# Design review: a minibinder for an Omnitrophota response regulatory domain

The target is a response regulatory domain-containing protein from unclassified Candidatus Omnitrophota.

Target sequence: MAKRILVIDDSRLNLGIISQALSQAGFEVATANNGNEGLEKFKKEKIDLVILDLILPGLDGFGFLQICKNDPLIKHIPVIVLTGRDSLEEIEKTKRLGALECFVKHRMPPNKIKDYIKSYFNQWK

Starting binder: SLAEELKELIATLEEWLEFAATVIKNAKGEELAEEQTEQGIEEAIDHLEFMVEVIERDKERRKREGQ

Predicted starting complex, target first:
């Protein structure tokens, strides 16, 4: 059965790029362009992994991560942060809040994001 | 090394641009609104400007550190 990835980013271009890369690998993709929409979908749909931008209108990525990692029904679902900032302080904060990984966009091309997620799901078979 | 880091950054930028071009092309082929296409181009330009800035900071650092 195909894994379903939720991508949360307020840039339509970024959503399109990441969705295209993941769909080529056979993943189902859900998208959200703000934190509240992302949280709604995360709770209502069967999501297997989240890709999260930190800078979002309304509920930002830190707030999103804090909420989902304190919810016993979804806290076990991995969240990968993908951000345009390379602040060590922000990267460390996302890991303290429970993110599986925090990647910086200019160091992670779309194919590497895809390959990481494929490998993540394959290593536990 | 600094040269290897620059090659990796350039390759990363090139791949993001390749995906962006495909997304923009598909949007035009689906007859999406012009505003959505222009937004995609602007975001691609922003990514380019950021990557150029990273490359330029690396070049300035190398110059100061021993040429």
């Amino acid at each position: 059965m195909a894994k379903r990835i939720l991508v949360i980013d307020d840039s339509r271009l970024n959503l399109g790029i990441i969705s295209q890369a993941l769909s080529q690998a056979g993943f189902e993709v859900a998208t959200a362009n703000n934190g509240n929409e992302g949280l709604e979908k995360f709770k209502k749909e069967k999501i297997d992994l989240v890709i999260l931008d930190l800078i979002l209108p309304g509920l930002d990525g830190f707030g999103f991560l804090q909420i989902c990692k304190n919810d016993p029904l979804i806290k076990h679902i991995p969240v990968i942060v993908l951000t345009g900032r390379d602040s060590l302080e922000e990267i460390e904060k996302t890991k303290r809040l429970g993110a599986l990984e925090c990647f910086v966009k200019h160091r992670m091309p779309p194919n590497k994001i895809k390959d990481y997620i494929k490998s993540y799901f394959n290593q536990w078979k | 090394s600094l040269a290897e880091e620059l090659k990796e950054l350039i390759a990363t930028l090139e791949e993001w641009l390749e995906f962006a071009a495909t997304v923009i092309k598909n949007a035009k082929g689906e007859e999406l609104a012009e505003e959505q296409t222009e937004q995609g181009i602007e975001e691609a330009i922003d990514h380019l400007e950021f990557m150029v800035e990273v490359i330029e900071r690396d070049k300035e650092r190398r110059k100061r550190e021993g040429q």

Every structure and binding outcome described here is computed, not measured.

## The first helix at target Pro110

The first variant is p.Glu15Val/p.Asn26Leu. Binder Glu15 rests against target Pro109, Pro110 and Asn111 and hydrogen-bonds to Asn111, including its backbone, while binder Asn26 only grazes target Gln20. The pair is predicted to be damaging, and the starting design remains the incumbent. The model cannot place this variant reliably. Valine's inability to make the glutamate's hydrogen bonds is a plausible cause, although the edits are not tested separately.

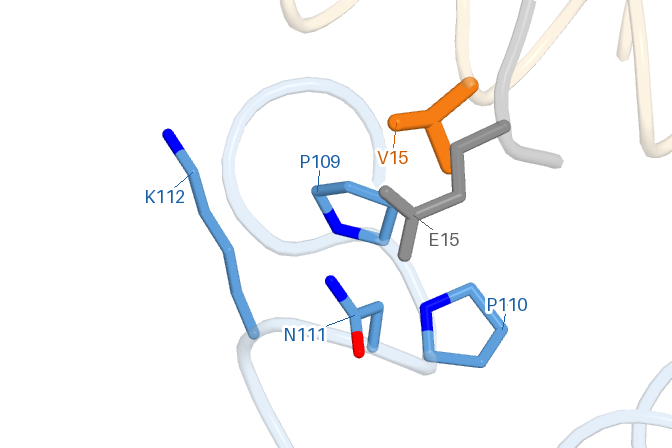
Close-up of p.Glu15Val beside target Pro109, Pro110, Asn111 and Lys112, with the old side chain in gray, the new one in orange and target residues in blue. These views use one predicted model apiece and draw its polar contacts as dashes; the text counts only contacts that most of the models share.

In p.Phe19Met/p.Gly29Ser, the outgoing phenylalanine lies against target Ile17, Ala21, Pro110 and Asn111, and the glycine sits in a loop with no lasting target contact. This variant is a far better predicted binder and becomes the incumbent. Met19 keeps the nonpolar partners but leaves Asn111, and Ser29 makes no steady contact. Elsewhere, binder Glu5 gains a salt bridge to target Arg107, binder Gln39 hydrogen-bonds to target Ser11 and the Leu13 backbone, and binder Leu9 eases away from target His106. A flexible methionine may let the helices seat better than a rigid ring does, but the loop edit could also contribute.

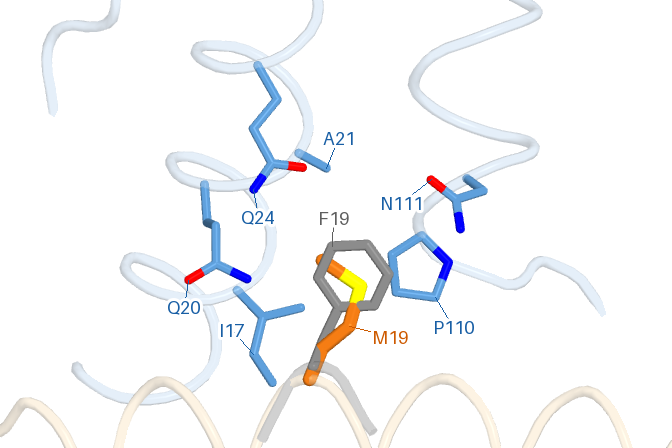
Close-up of p.Phe19Met with target Ile17, Gln20, Ala21, Gln24, Pro110 and Asn111.

## The second helix near target Asp86

Binder Phe50 lies against target Asp86, His106 and Arg107, and p.Phe50Tyr adds a hydroxyl to its ring. By the model, the result is much less likely to bind. Tyr50 hydrogen-bonds to Asp86 but loses Arg107, and the binder's Glu5 salt bridge and Gln39 bond to target Ser11 both disappear. Accommodating the hydroxyl may shift the binder enough to cost more than the new bond returns.

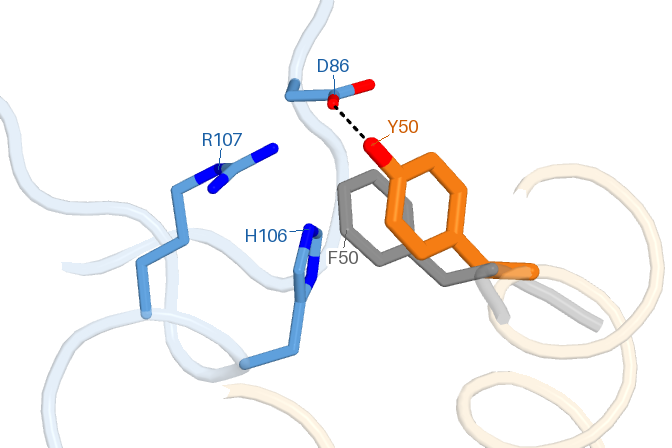
Close-up of p.Phe50Tyr with target Asp86, His106 and Arg107.

Next door, p.Glu49Lys reverses the charge of a residue with no regular partner on the target. The edit is predicted to be advantageous and joins Met19 and Ser29 in the incumbent. Lys49 has no steady contact either, yet binder Arg57 now forms a salt bridge with target Asp86, binder Phe50 reaches target Val104, and binder Thr12 lies against target Met108. The effect appears indirect, perhaps arising from a changed charge balance along this acidic helix.

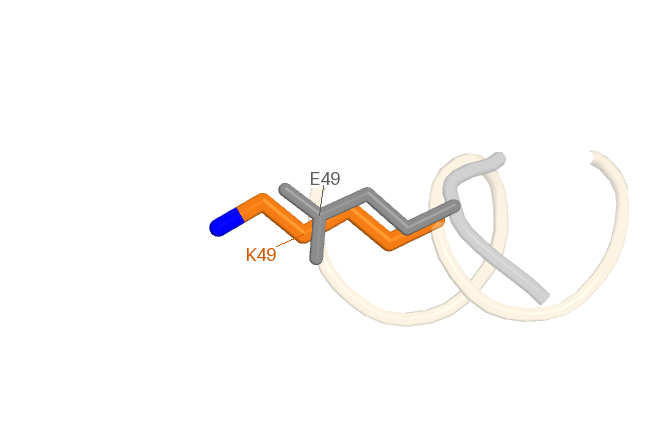
Close-up of p.Glu49Lys, with no target residue near enough to draw.

## Acidic positions on both helices

Neither of the second-helix glutamates replaced in p.Glu38Arg/p.Glu42Gln holds a steady contact with the target. Together the edits are predicted to be severely damaging, and no dependable binding arrangement emerges. The contacts do not explain this, though the shift toward positive charge may suit the target's basic residues poorly.

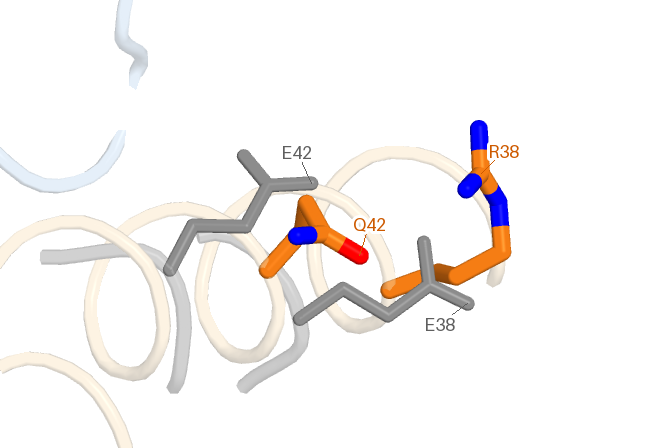
Close-up of p.Glu38Arg/p.Glu42Gln laid onto the earlier design's pose, with no target residue within drawing range.

On the first helix, p.Glu8Lys replaces another glutamate that lacks a consistent target contact. The variant is a far poorer predicted binder, with an uncertain position on the target. Repulsion from target Arg107, which pairs with binder Glu5 a turn away, is one possibility. The same substitution is favored at position 49, so location evidently matters more than the charge change alone.

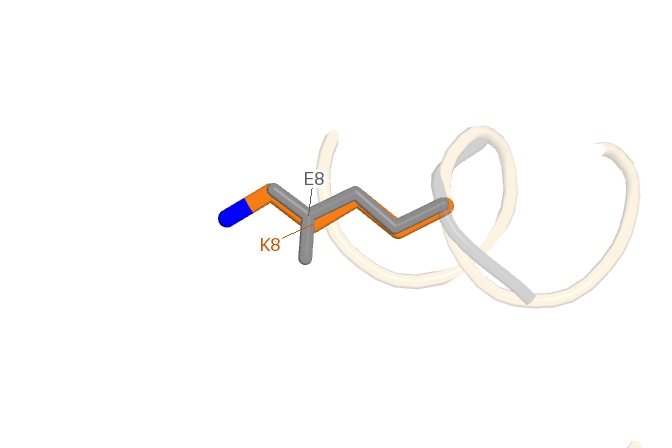
Close-up of p.Glu8Lys, with no target residue close enough to show.

The edit p.Glu43Asn affects a second-helix side chain that, in the incumbent, hydrogen-bonds to target Asn14 and forms a salt bridge with target Lys105. The model makes this variant much less likely to bind. Asn43 holds neither partner, and the binder's Glu5 salt bridge and Gln39 bond to target Ser11 go too, while binder Ile24 and Glu34 come against target Leu13. A shorter, neutral side chain probably cannot anchor the helix, allowing the binder to slip.

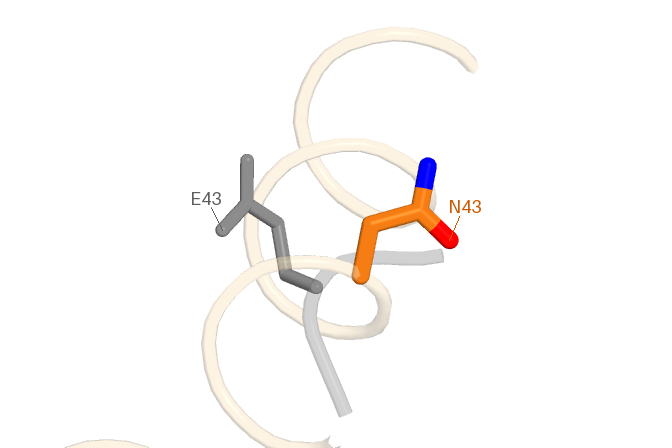
Close-up of p.Glu43Asn with the old binder laid onto the new pose and no target residue near enough to draw.

One turn along, p.Asp46Asn neutralizes a residue that just brushes target His106. This modest chemical change is predicted to be highly damaging. Asn46 has no persistent contact, and binder Phe50 loses target Val104. So little changes that the contacts hardly account for the size of the effect; a longer-range attraction to target Lys105 may be involved.

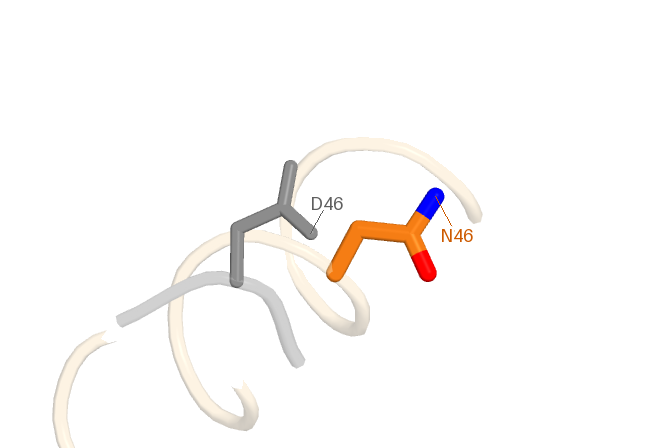
Close-up of p.Asp46Asn with the old binder laid onto the new pose and no target residue in drawing range.

## The target's Lys105 to Pro110 segment

The variant p.Thr12Val/p.Glu43Asn alters both helices. Binder Thr12 nestles against target His106, Arg107, Met108 and Pro109, and binder Glu43 engages target Asn14 and Lys105. The combination is a much poorer predicted binder, and the model settles on no trustworthy placement. Asn43 is already costly alone but still yields a defined complex, which suggests that losing the threonine hydroxyl adds to the harm. Val12 is not tested by itself.

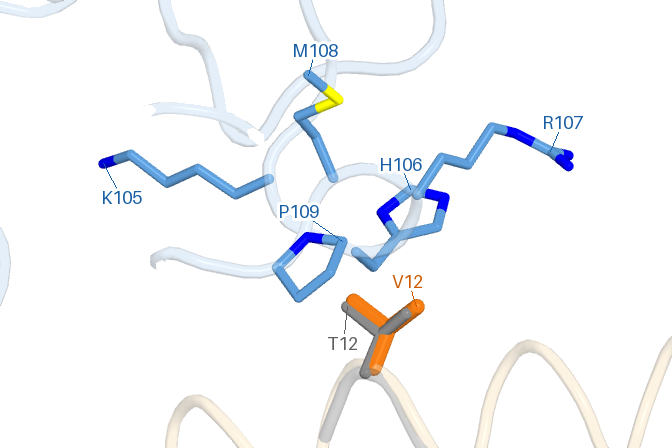
Close-up of p.Thr12Val with target Lys105, His106, Arg107, Met108 and Pro109.

With p.Met19Phe/p.Glu43Asp, the methionine against target Ile17, Ala21 and Pro110 reverts, and the glutamate serving target Asn14 and Lys105 is shortened. By the model, binding becomes far less likely. Phe19 adds contacts with target Gln20 and Asn111, but Asp43 only skims Asn14 and misses Lys105. The binder also loses its Glu5 salt bridge and its contacts with target Met108 through Thr12 and Val104 through Phe50. Charge without reach seems insufficient at position 43, although the returning ring may share the blame.

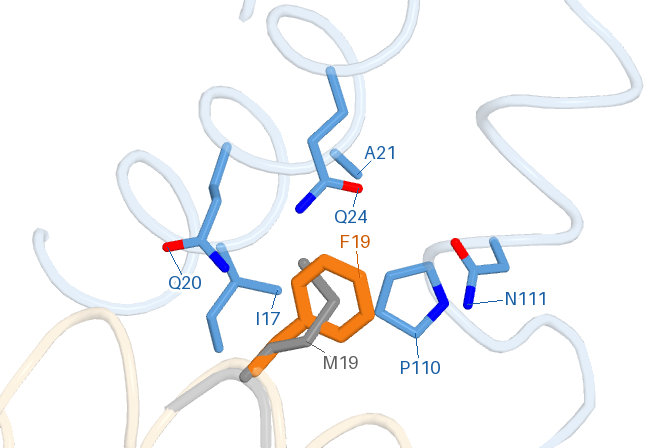
Close-up of p.Met19Phe with target Ile17, Gln20, Ala21, Gln24, Pro110 and Asn111.

## The target's Leu13 helix and the binder's periphery

The edits p.Leu9Lys/p.Ala20Lys both fall on the first helix, where binder Leu9 lightly contacts target His106 and Arg107 and binder Ala20 sits against target Leu13. They are predicted to be strongly damaging, leaving no reliable model of the complex. Lys9 would bring positive charge near Arg107, and Lys20 would crowd a long, charged side chain into a small nonpolar site. Either could be responsible.

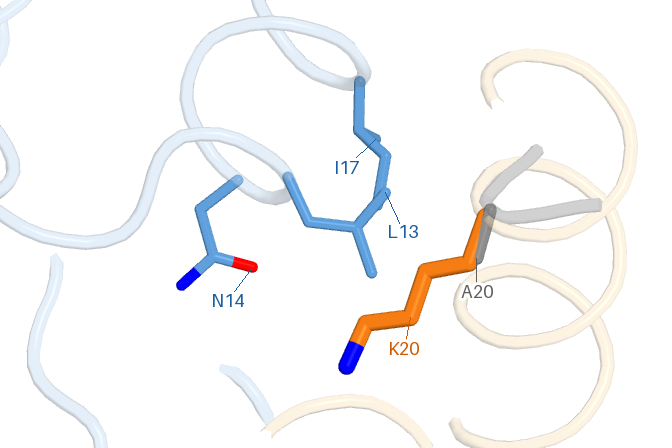
Close-up of p.Ala20Lys with target Leu13, Asn14 and Ile17.

At the edge of the interface, p.Thr22Ile replaces a residue in glancing contact with target Gln20. The edit is predicted to be tolerated, with about the same outcome as the incumbent, and is not carried forward. Ile22 meets Gln20 just as lightly, so its extra nonpolar surface probably finds little to cover.

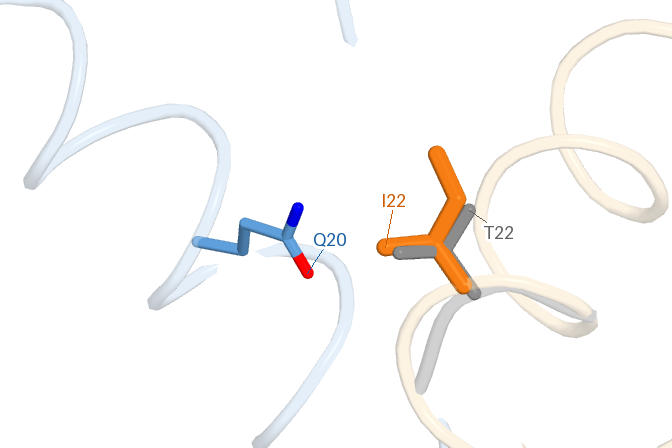
Close-up of p.Thr22Ile with target Gln20.

Near the binder's C terminus, p.Gly66Asn changes a residue with no stable target contact. The variant is about as likely to bind, by the model, and the incumbent stays. Asn66 also finds no partner, consistent with a helix end that plays little part in recognition.

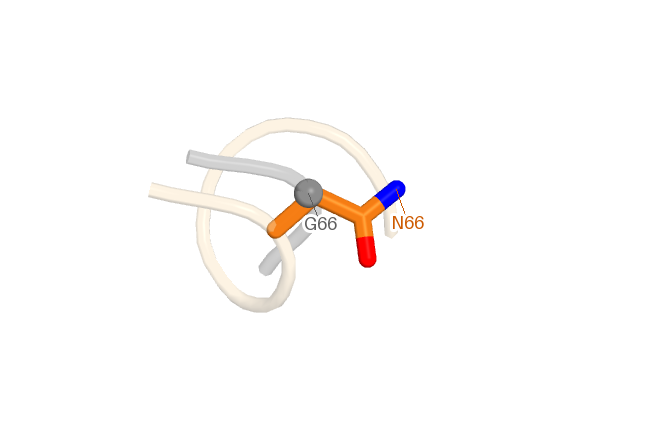
Close-up of p.Gly66Asn, with no target residue close enough to draw.

## Around target Ile17 and along the second helix

In p.Trp16Tyr/p.Val23Phe, the outgoing tryptophan lies among target Ile17, Ile18, Leu82, Lys105 and Pro110 and hydrogen-bonds to the backbone of Lys105 and Met108. Binder Val23 covers target Leu13, Gly16 and Ile17. This variant is a far poorer predicted binder, and its placement is unresolved. Tyrosine probably cannot reproduce the indole's shape and bonding geometry, while phenylalanine may be too bulky against the target helix. Their separate effects are unknown.

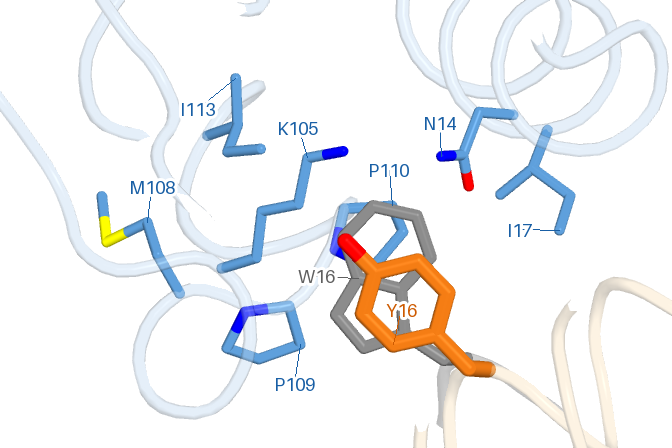
Close-up of p.Trp16Tyr with target Asn14, Ile17, Lys105, Met108, Pro109, Pro110 and Ile113.

The single edit p.Glu42Gln removes the charge from a side chain without a steady target partner. It is predicted to be very damaging, and the model offers no credible pose. This edit is therefore enough to account for the earlier result with p.Glu38Arg/p.Glu42Gln, leaving the effect of Arg38 open. Direct contacts give no explanation, but binder Glu42, Glu43 and Asp46 may act together as an acidic patch.

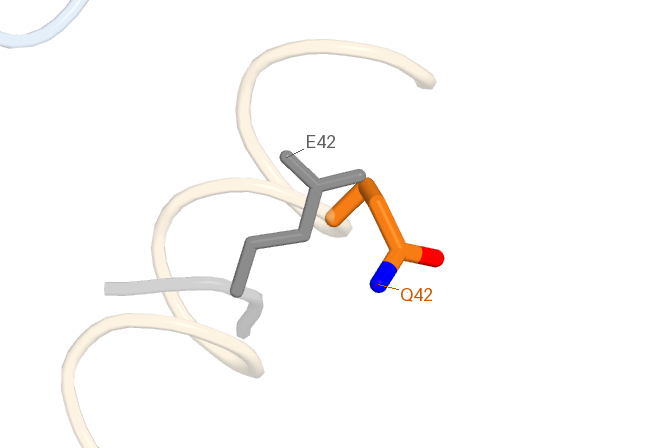
Close-up of p.Glu42Gln laid onto the earlier design's pose, with no target residue near enough to show.

The variant p.Glu35Trp/p.Asp46Asn replaces acids that make only faint contact with target Arg12 and His106, respectively. The model finds it much less likely to bind. Neither new residue holds a contact. Binder Ile24 moves onto target Leu13 and binder Glu34 onto target Arg12, while the binder's Glu5 salt bridge and Gln39 bond to target Ser11 are lost. Since Asn46 is strongly unfavorable alone, all that can be said of Trp35 is that it provides no rescue.

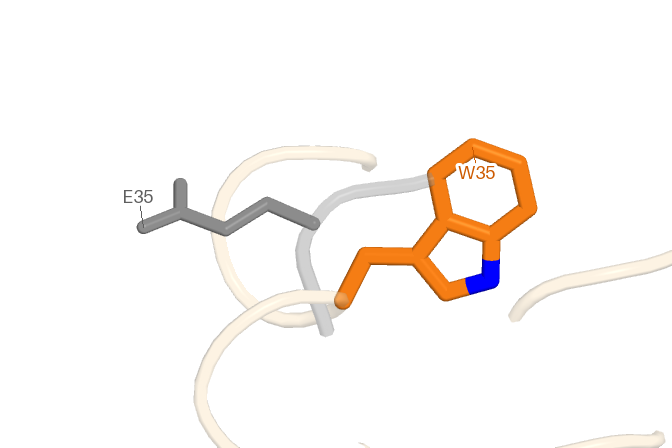
Close-up of p.Glu35Trp with the old binder laid onto the new pose and no target residue within drawing range.

In p.Trp16Lys/p.Gly40Tyr, the edits replace the tryptophan lodged between target Ile17 and Lys105 and a glycine that grazes target Leu13. The pair is predicted to be heavily damaging. Neither Lys16 nor Tyr40 engages the target consistently, and binder Thr12 loses target His106, Arg107 and Met108. Lysine seems ill suited to the largely nonpolar pocket, though a bulky Tyr40 could also push the partners apart.

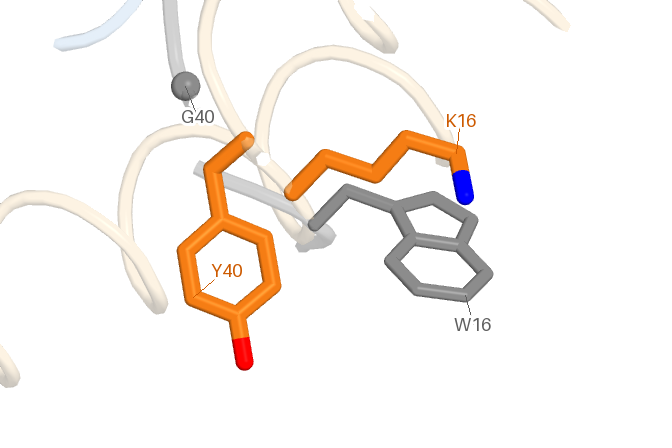
Close-up of p.Trp16Lys/p.Gly40Tyr with the old binder laid onto the new pose and no target residue close enough to draw.

## The whole interface

The best design overall carries p.Phe19Met/p.Gly29Ser/p.Glu49Lys. It is a far better predicted binder than the starting design, and its interface is modelled with confidence.

Final binder: SLAEELKELIATLEEWLEMAATVIKNAKSEELAEEQTEQGIEEAIDHLKFMVEVIERDKERRKREGQ

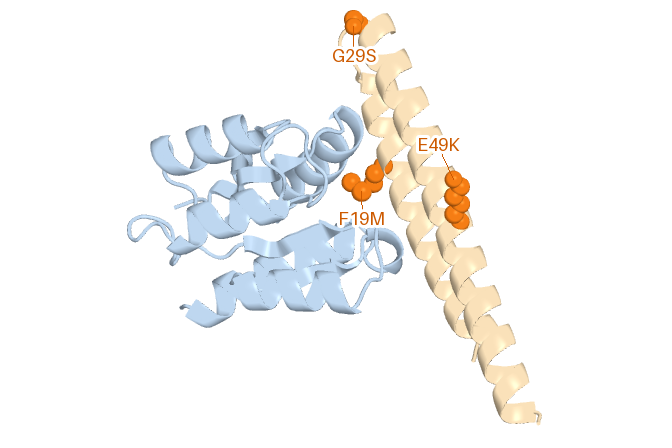
The final complex, with the target in pale blue, the binder in pale orange and the side chains that differ from the start as orange spheres.

The predictions favor a first helix that puts tryptophan at position 16, where it fills the pocket by target Ile17 and Pro110 and bonds to the target backbone. Around it, binder Thr12 fits the target's His106 to Pro109 segment, Glu15 bonds to target Asn111, flexible Met19 covers target Ile17 and Ala21, and compact Ala20 and Val23 meet target Leu13. These preferences come from paired edits, so individual contributions remain uncertain.

On the second helix, the predictions favor a long acidic side chain at position 43 to reach target Asn14 and Lys105, and phenylalanine over tyrosine at position 50. The modelled interface also draws on binder Gln39 bonding to target Ser11 and the adjoining backbone, binder His47 bonding to target His106, and salt bridges from binder Glu5 to target Arg107 and binder Arg57 to target Asp86.

The clearest changes to avoid are lysine at binder position 8 and loss of the acids at 42, 43 or 46, even though most of these residues have little direct contact. Lysine is favored at position 49, and positions 22 and 66 accept the substitutions tried. Overall, the predictions favor a snug nonpolar center, flanked by acidic side chains that complement this basic face of the target.